Designing an antibody against octopus profilin

This site on octopus profilin, an actin-binding protein, mixes oily side chains with charges of both signs. Methionine, proline, leucine and phenylalanine lie among arginines, glutamates and a lysine on a largely helical surface. A binder has to cover the nonpolar parts without leaving the neighbouring charges cut off from both water and partners.

The target sequence is: MENPLMILQEILMKTQHVQQAAIVDARSNMVKASSIGFTLDYEALANFQFAFKNPMLIRERGLEYNKMLYTVVRAEPDVVYAKLDKRGIVLVKTNTFIVVATYIEGMYPSVCVEAVERLADYLKFKNK

The starting antibody Fv is: VH: DVQLVESGGGLVQPGGSRKLSCAASGFTFDNYGMHWVRQAPEMGLEWVAYIHRDGGDKYYGDTVKGRFTISRDNPKNTLFLQMTSLRSEDTAMYYCARINLFHKGKGVQESYWGQGTSVTVSS VL: NIMLTQSPSSLAVSAGERVTMSCKSTQSVLDSQYKVNLLAWYQQKPGQSPKLLIYWASTRESGVPDRFTGSGSGTDFTLTINSVQPEDLAVYYCHQYYEYITFGGGTKLEIK

Every structure and binding outcome here comes from prediction, not from measurement. Numbering runs sequentially along each chain rather than by an antibody scheme. Binder residues are labelled heavy or light, and each trial is compared with the parent, the best design up to that point.

Trial 1 makes light Q33→D in CDR-L1. The glutamine hydrogen-bonds to target N47, R61 and the backbone of E64, and packs against R61 and E64. When binding is assessed, the variant is predicted to bind about as strongly as the parent, which stays. The aspartate forms a salt bridge with target R61 but gives up the other hydrogen bonds and sits near the like charge of E64. Gain and loss probably cancel.

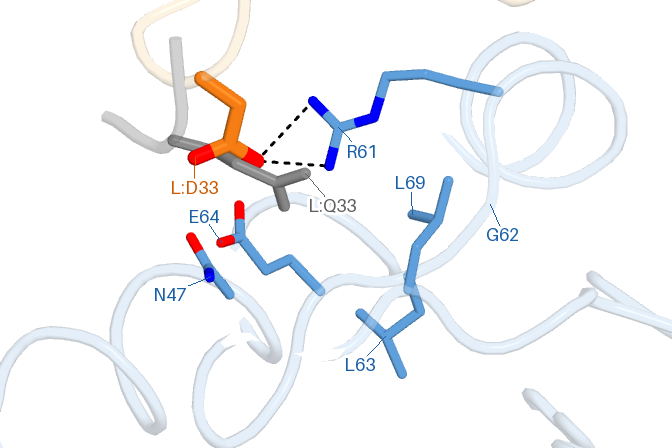
Light Q33→D near target N47, R61 and E64, with the old side chain gray, the new one orange and target residues blue. In every panel, a dashed line is a polar contact in that particular model; a bond that most other predictions lack is treated as absent in the text.

Trial 2 combines heavy D54→W, light S32→L and light Y98→I. Heavy D54 forms a salt bridge with target R59, and light S32 grazes target A46 and N47. Light Y98 packs on target F50 and K53, and its backbone hydrogen-bonds to N54. The variant's predicted binding is weaker than the parent's, so it is dropped. The leucine and isoleucine both reach target F50, but the tryptophan finds no steady contact and the light chain's backbone bonds to target N54 disappear. Lost polar contacts may outweigh the new packing, though no single substitution can be blamed.

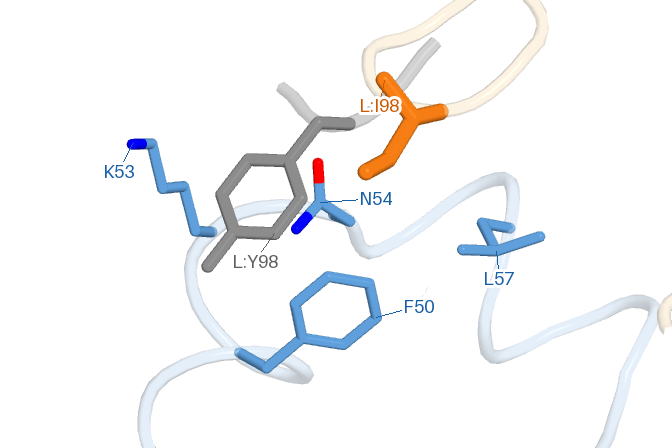
Light Y98→I with target F50, K53, N54 and L57.

Trial 3 makes heavy Y59→H in CDR-H2. The tyrosine rests on target P55 and M56 and hydrogen-bonds to the backbone of A75. Carrying histidine, the binder is essentially unchanged in predicted binding, and the parent is retained. The smaller ring keeps the packing but loses the hydrogen bond, which suggests that packing is the more important job here.

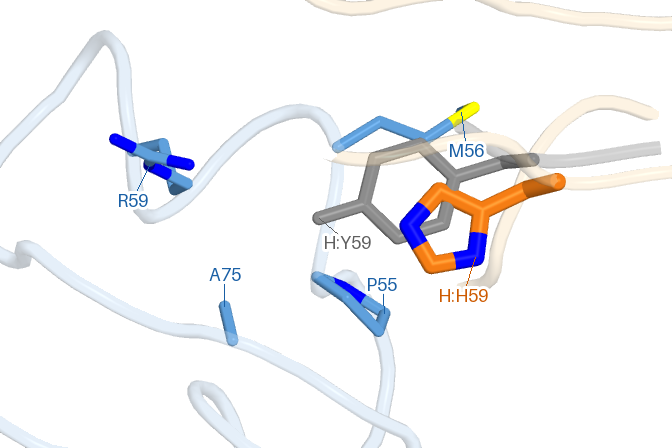
Heavy Y59→H with target P55, M56, R59 and A75.

Trial 4 combines light Y34→N, light Y100→H and light I101→T. The original side chains pack on target R61, P55 and M56, respectively. Of the two designs, the parent is by far the better predicted binder. The variant cannot be placed reliably on the target, so it has no contacts to read. Each replacement is smaller and more polar, and together they plausibly remove too much nonpolar surface.

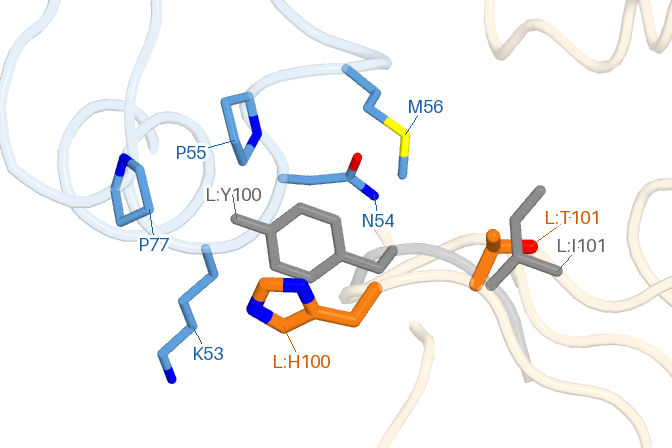
Light Y100→H and I101→T with target N54, P55, M56 and P77.

Trial 5 combines heavy Y59→S, heavy F102→E and light Y100→W. Heavy Y59 contacts target P55, M56 and A75, heavy F102 lies against target L57 and R61, and light Y100 covers target P55. The computed effect on binding is negative, and the parent stays. The tryptophan spreads over target P55, M56 and P77 and makes a backbone bond to N54. However, the serine keeps only M56, while the glutamate leaves L57 and packs on R61 without a salt bridge. Losing the heavy-chain rings may be costly, but their effect is not separated from the tryptophan's.

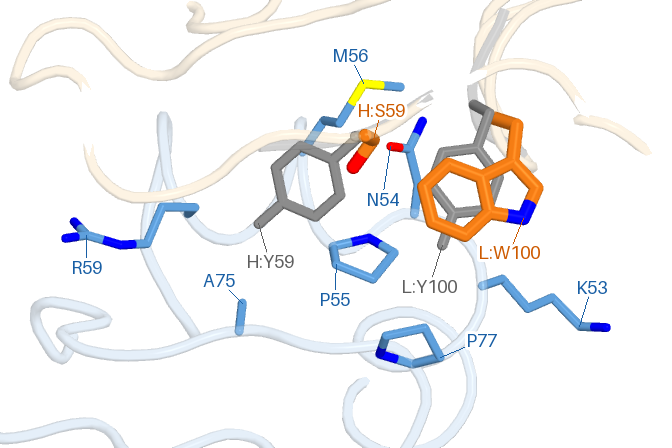
Light Y100→W and heavy Y59→S with target P55, M56, A75 and P77.

Trial 6 makes heavy Y50→L in CDR-H2. This tyrosine packs on target M56 and hydrogen-bonds to E60. On assessment, the variant is expected to bind less strongly than the parent and is set aside. Leucine still touches the methionine but has no hydroxyl for the glutamate, and light Q33 also loses hydrogen bonds. Tyrosine probably suits this position because it serves a nonpolar and a charged neighbour at once.

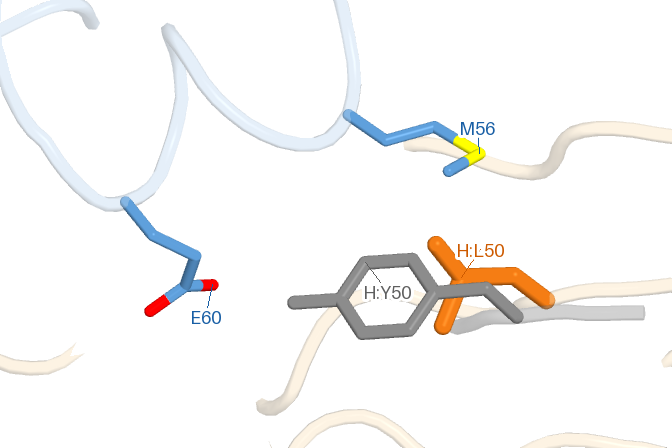
Heavy Y50→L with target M56 and E60.

Trial 7 combines heavy Y50→R, light Y98→L and light Y100→L. These tyrosines contact, in turn, target M56 and E60; target F50, K53 and N54; and target P55. Here the modelled binding is far weaker than that of the parent, which stands. No dependable binding geometry emerges. Arginine could in principle pair with target E60, but it would also bring a charge close to M56 and R59. That is one possible cause among simultaneous changes.

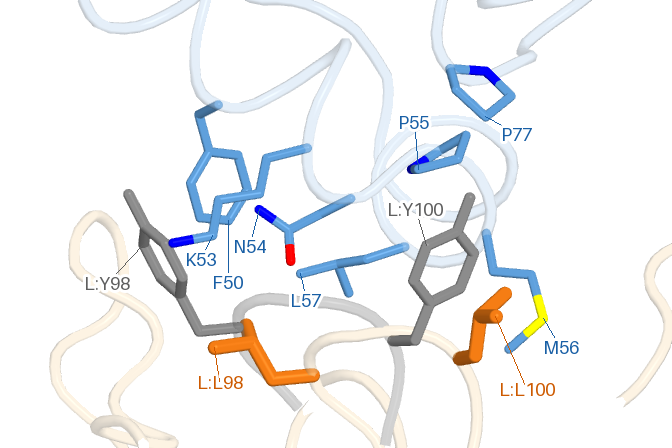
Light Y98→L and Y100→L with target F50, K53, P55 and M56.

Trial 8 combines heavy Y59→H, light Q33→S and light Y98→L. In the parent, these positions contact target P55, M56 and A75; target N47, R61 and E64; and target F50, K53 and N54. Carrying all three, the binder is severely impaired in predicted binding and is discarded. Its placement on the target is again uncertain. The histidine is tolerated alone, so the cause presumably lies in the light-chain substitutions or in the combination.

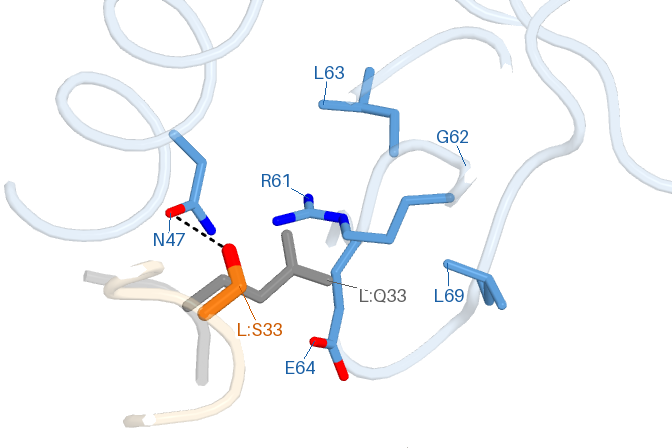
Light Q33→S with target N47, R61 and E64.

Trial 9 makes heavy D57→L in CDR-H2. The aspartate packs against target R59, forms a salt bridge with it and hydrogen-bonds to the backbone of A75. Between parent and variant, the prediction favors the parent by a wide margin. This substitution alone leaves the model without a trustworthy complex. Leucine is similar in size and branching to aspartate but can make neither polar interaction, so the carboxylate is probably what matters.

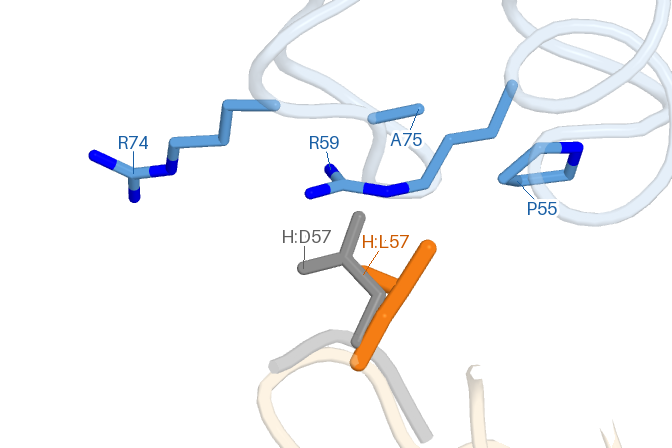
Heavy D57→L with target P55, R59, R74 and A75.

Trial 10 makes heavy D54→W alone, replacing the other aspartate paired with target R59. The predicted effect on binding is negative, and the parent is kept. Tryptophan can stack on arginine, but here it makes no lasting contact, and heavy D57 loses its bond to target A75. The lost salt bridge is the likely cost, and it may also account for the result of trial 2.

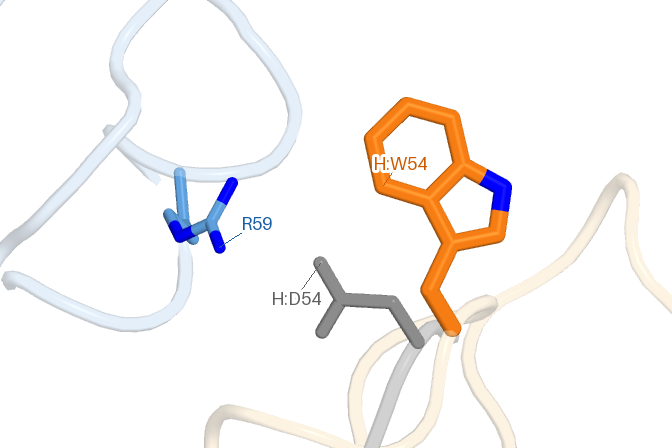
Heavy D54→W with target R59.

Trial 11 makes heavy G107→P in CDR-H3, where the glycine has no steady contact with the target. Once assessed, the variant is predicted to bind more strongly than the parent, and it becomes the new parent. The proline makes no steady contact either. Elsewhere, light Y97 gains packing on target M56 and heavy D57 loses its bond to target A75. These shifts do not clearly explain the gain. Proline restricts the backbone far more than glycine does, so it may hold the loop in a useful shape.

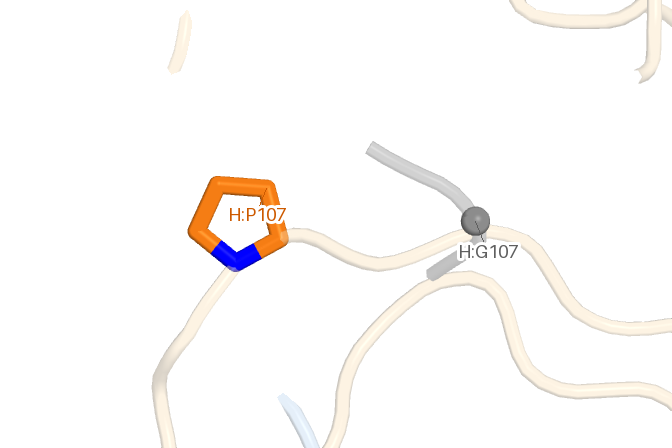
Heavy G107→P, with the old binder laid onto the new pose and no target residue near enough to draw.

Trial 12 makes light Y98→L alone in CDR-L3. In the current parent, the tyrosine packs on target F50 and K53. The variant's computed binding is far stronger than the parent's, and the leucine is carried forward alongside heavy P107. It packs only on target F50. Meanwhile heavy Y50 gains packing on target E60, heavy D57 regains its bond to target A75 while nearing the like charge of E76, and light Q33 lets go of target N47 and E64. A compact nonpolar side chain may let the whole Fv seat better. The same leucine appears in trials 7 and 8, with other substitutions and without the proline, so a poor combination need not condemn each member.

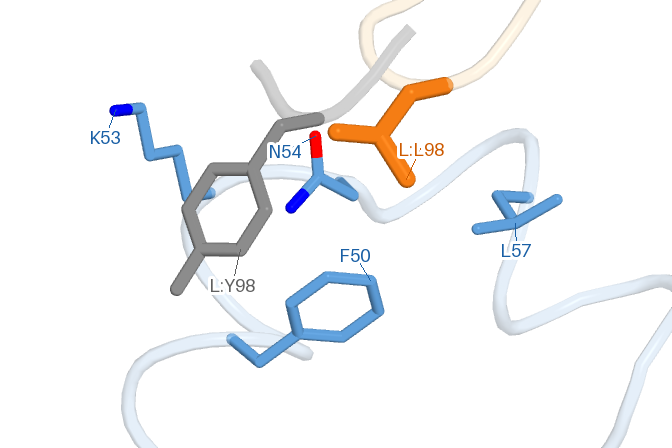
Light Y98→L with target F50, K53, N54 and L57.

Trial 13 makes heavy Y59→V, replacing the ring that covers target P55 and M56 and bonds to the backbone of A75. Carrying valine, the binder is greatly impaired in modelled binding, so the parent stays. No reliable complex is found. Histidine is tolerated here in an earlier parent, whereas valine is not and serine appears only in a weaker combination. The position seems to need the reach and flat face of a ring.

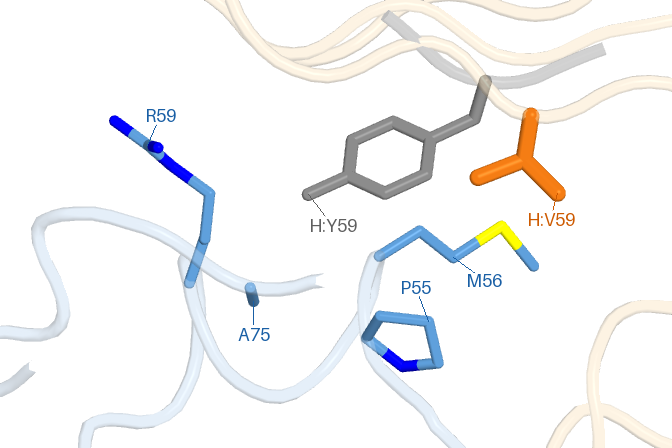
Heavy Y59→V with target P55, M56, R59 and A75.

Trial 14 combines heavy Q109→K, light Q33→F and light Y97→A. Heavy Q109 has no steady target contact, light Q33 now packs on and hydrogen-bonds to target R61, and light Y97 only brushes target L57. Of the two designs, the better predicted binder is the variant, and all three substitutions pass into the new parent. The phenylalanine lies against target R61, E64 and L69, while the lysine makes no steady contact and the alanine still only skims L57. Broader packing at light 33 is a plausible contributor, but this trial cannot assign the credit.

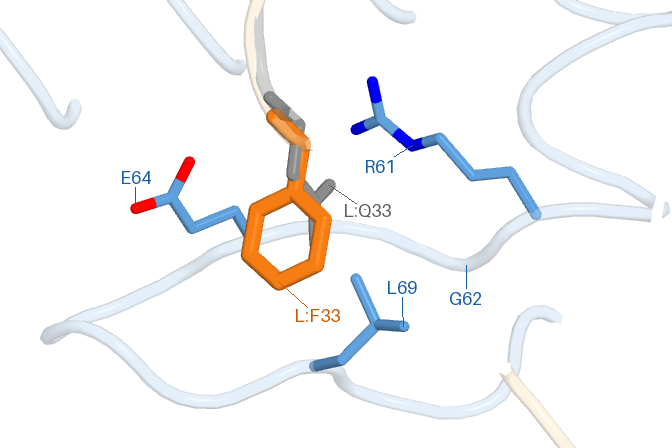
Light Q33→F with target R61, G62, E64 and L69.

Trial 15 makes light F33→K, exchanging the ring that packs on target R61, E64 and L69. The expected effect on binding is neutral, and phenylalanine stays. Lysine keeps the packing on R61 and L69, presumably through its long hydrocarbon stem, and forms a salt bridge with E64. The position evidently does not require an aromatic ring.

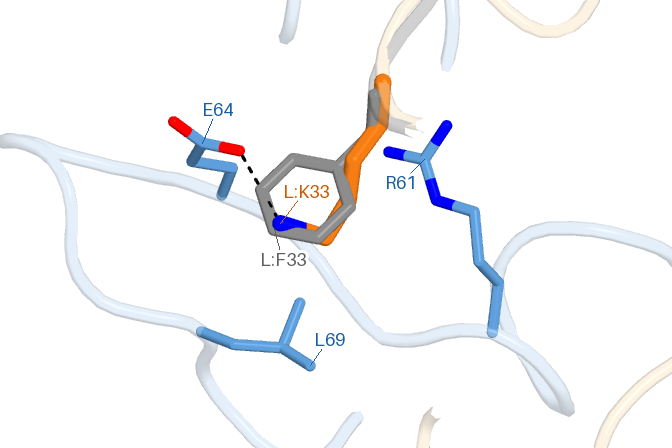
Light F33→K with target R61, E64 and L69.

Trial 16 makes light Y100→W alone in CDR-L3. The tyrosine now packs on target P55 and M56. On assessment, the variant is predicted to bind less strongly than the parent and is not kept. Tryptophan touches the same residues, but light Q27 loses its hydrogen bond to target K53, and light F33 and L38 lose packing on target R61 and L57, respectively. Although light Y34 gains target L69, the larger ring seems to disturb the fit of the light chain.

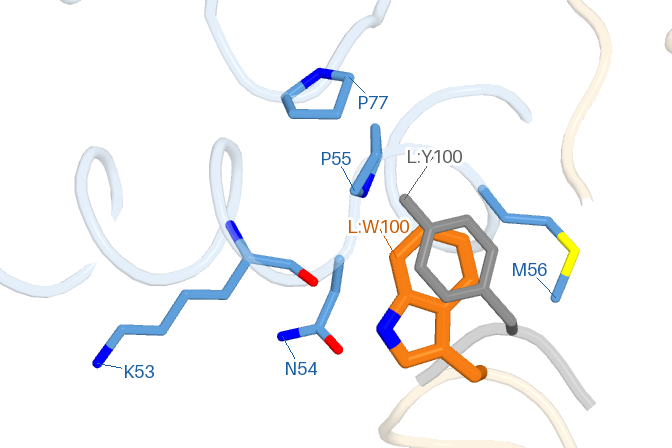
Light Y100→W with target K53, N54, P55, M56 and P77.

The best design overall is the variant from trial 14, carrying heavy G107→P and Q109→K with light Q33→F, Y97→A and Y98→L. It has a confidently modelled interface and is predicted to bind far better than the starting antibody.

Its sequence is: VH: DVQLVESGGGLVQPGGSRKLSCAASGFTFDNYGMHWVRQAPEMGLEWVAYIHRDGGDKYYGDTVKGRFTISRDNPKNTLFLQMTSLRSEDTAMYYCARINLFHKGKPVKESYWGQGTSVTVSS VL: NIMLTQSPSSLAVSAGERVTMSCKSTQSVLDSFYKVNLLAWYQQKPGQSPKLLIYWASTRESGVPDRFTGSGSGTDFTLTINSVQPEDLAVYYCHQALEYITFGGGTKLEIK

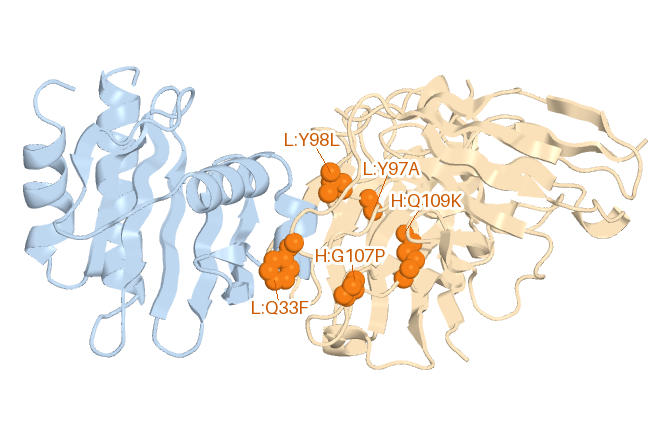
The whole final complex, with the target pale blue, the binder pale orange and the side chains that differ from the start as orange spheres.

The predictions favor a binder that covers target P55 and M56 and meets the nearby charges with polar partners. Heavy 59 needs a ring, tyrosine or histidine, while light Y100, light I101 and heavy W47 complete the nonpolar cover. Heavy 50 favors tyrosine, which serves both target M56 and E60. Target R59 calls for the aspartates at heavy 54 and, above all, heavy 57. Target R61 is held by light D31, light Y34 and heavy F102, though none of these is tested alone.

Against target F50, the predictions prefer leucine to tyrosine at light 98, at least with the apparently indirect help of proline at heavy 107. Light 33 is permissive, with phenylalanine and lysine serving about equally beside target R61, E64 and L69. The changes to avoid are nonpolar replacements for the aspartates at target R59, leucine at heavy 50, valine at heavy 59, tryptophan at light 100, and removing several large interface side chains at once.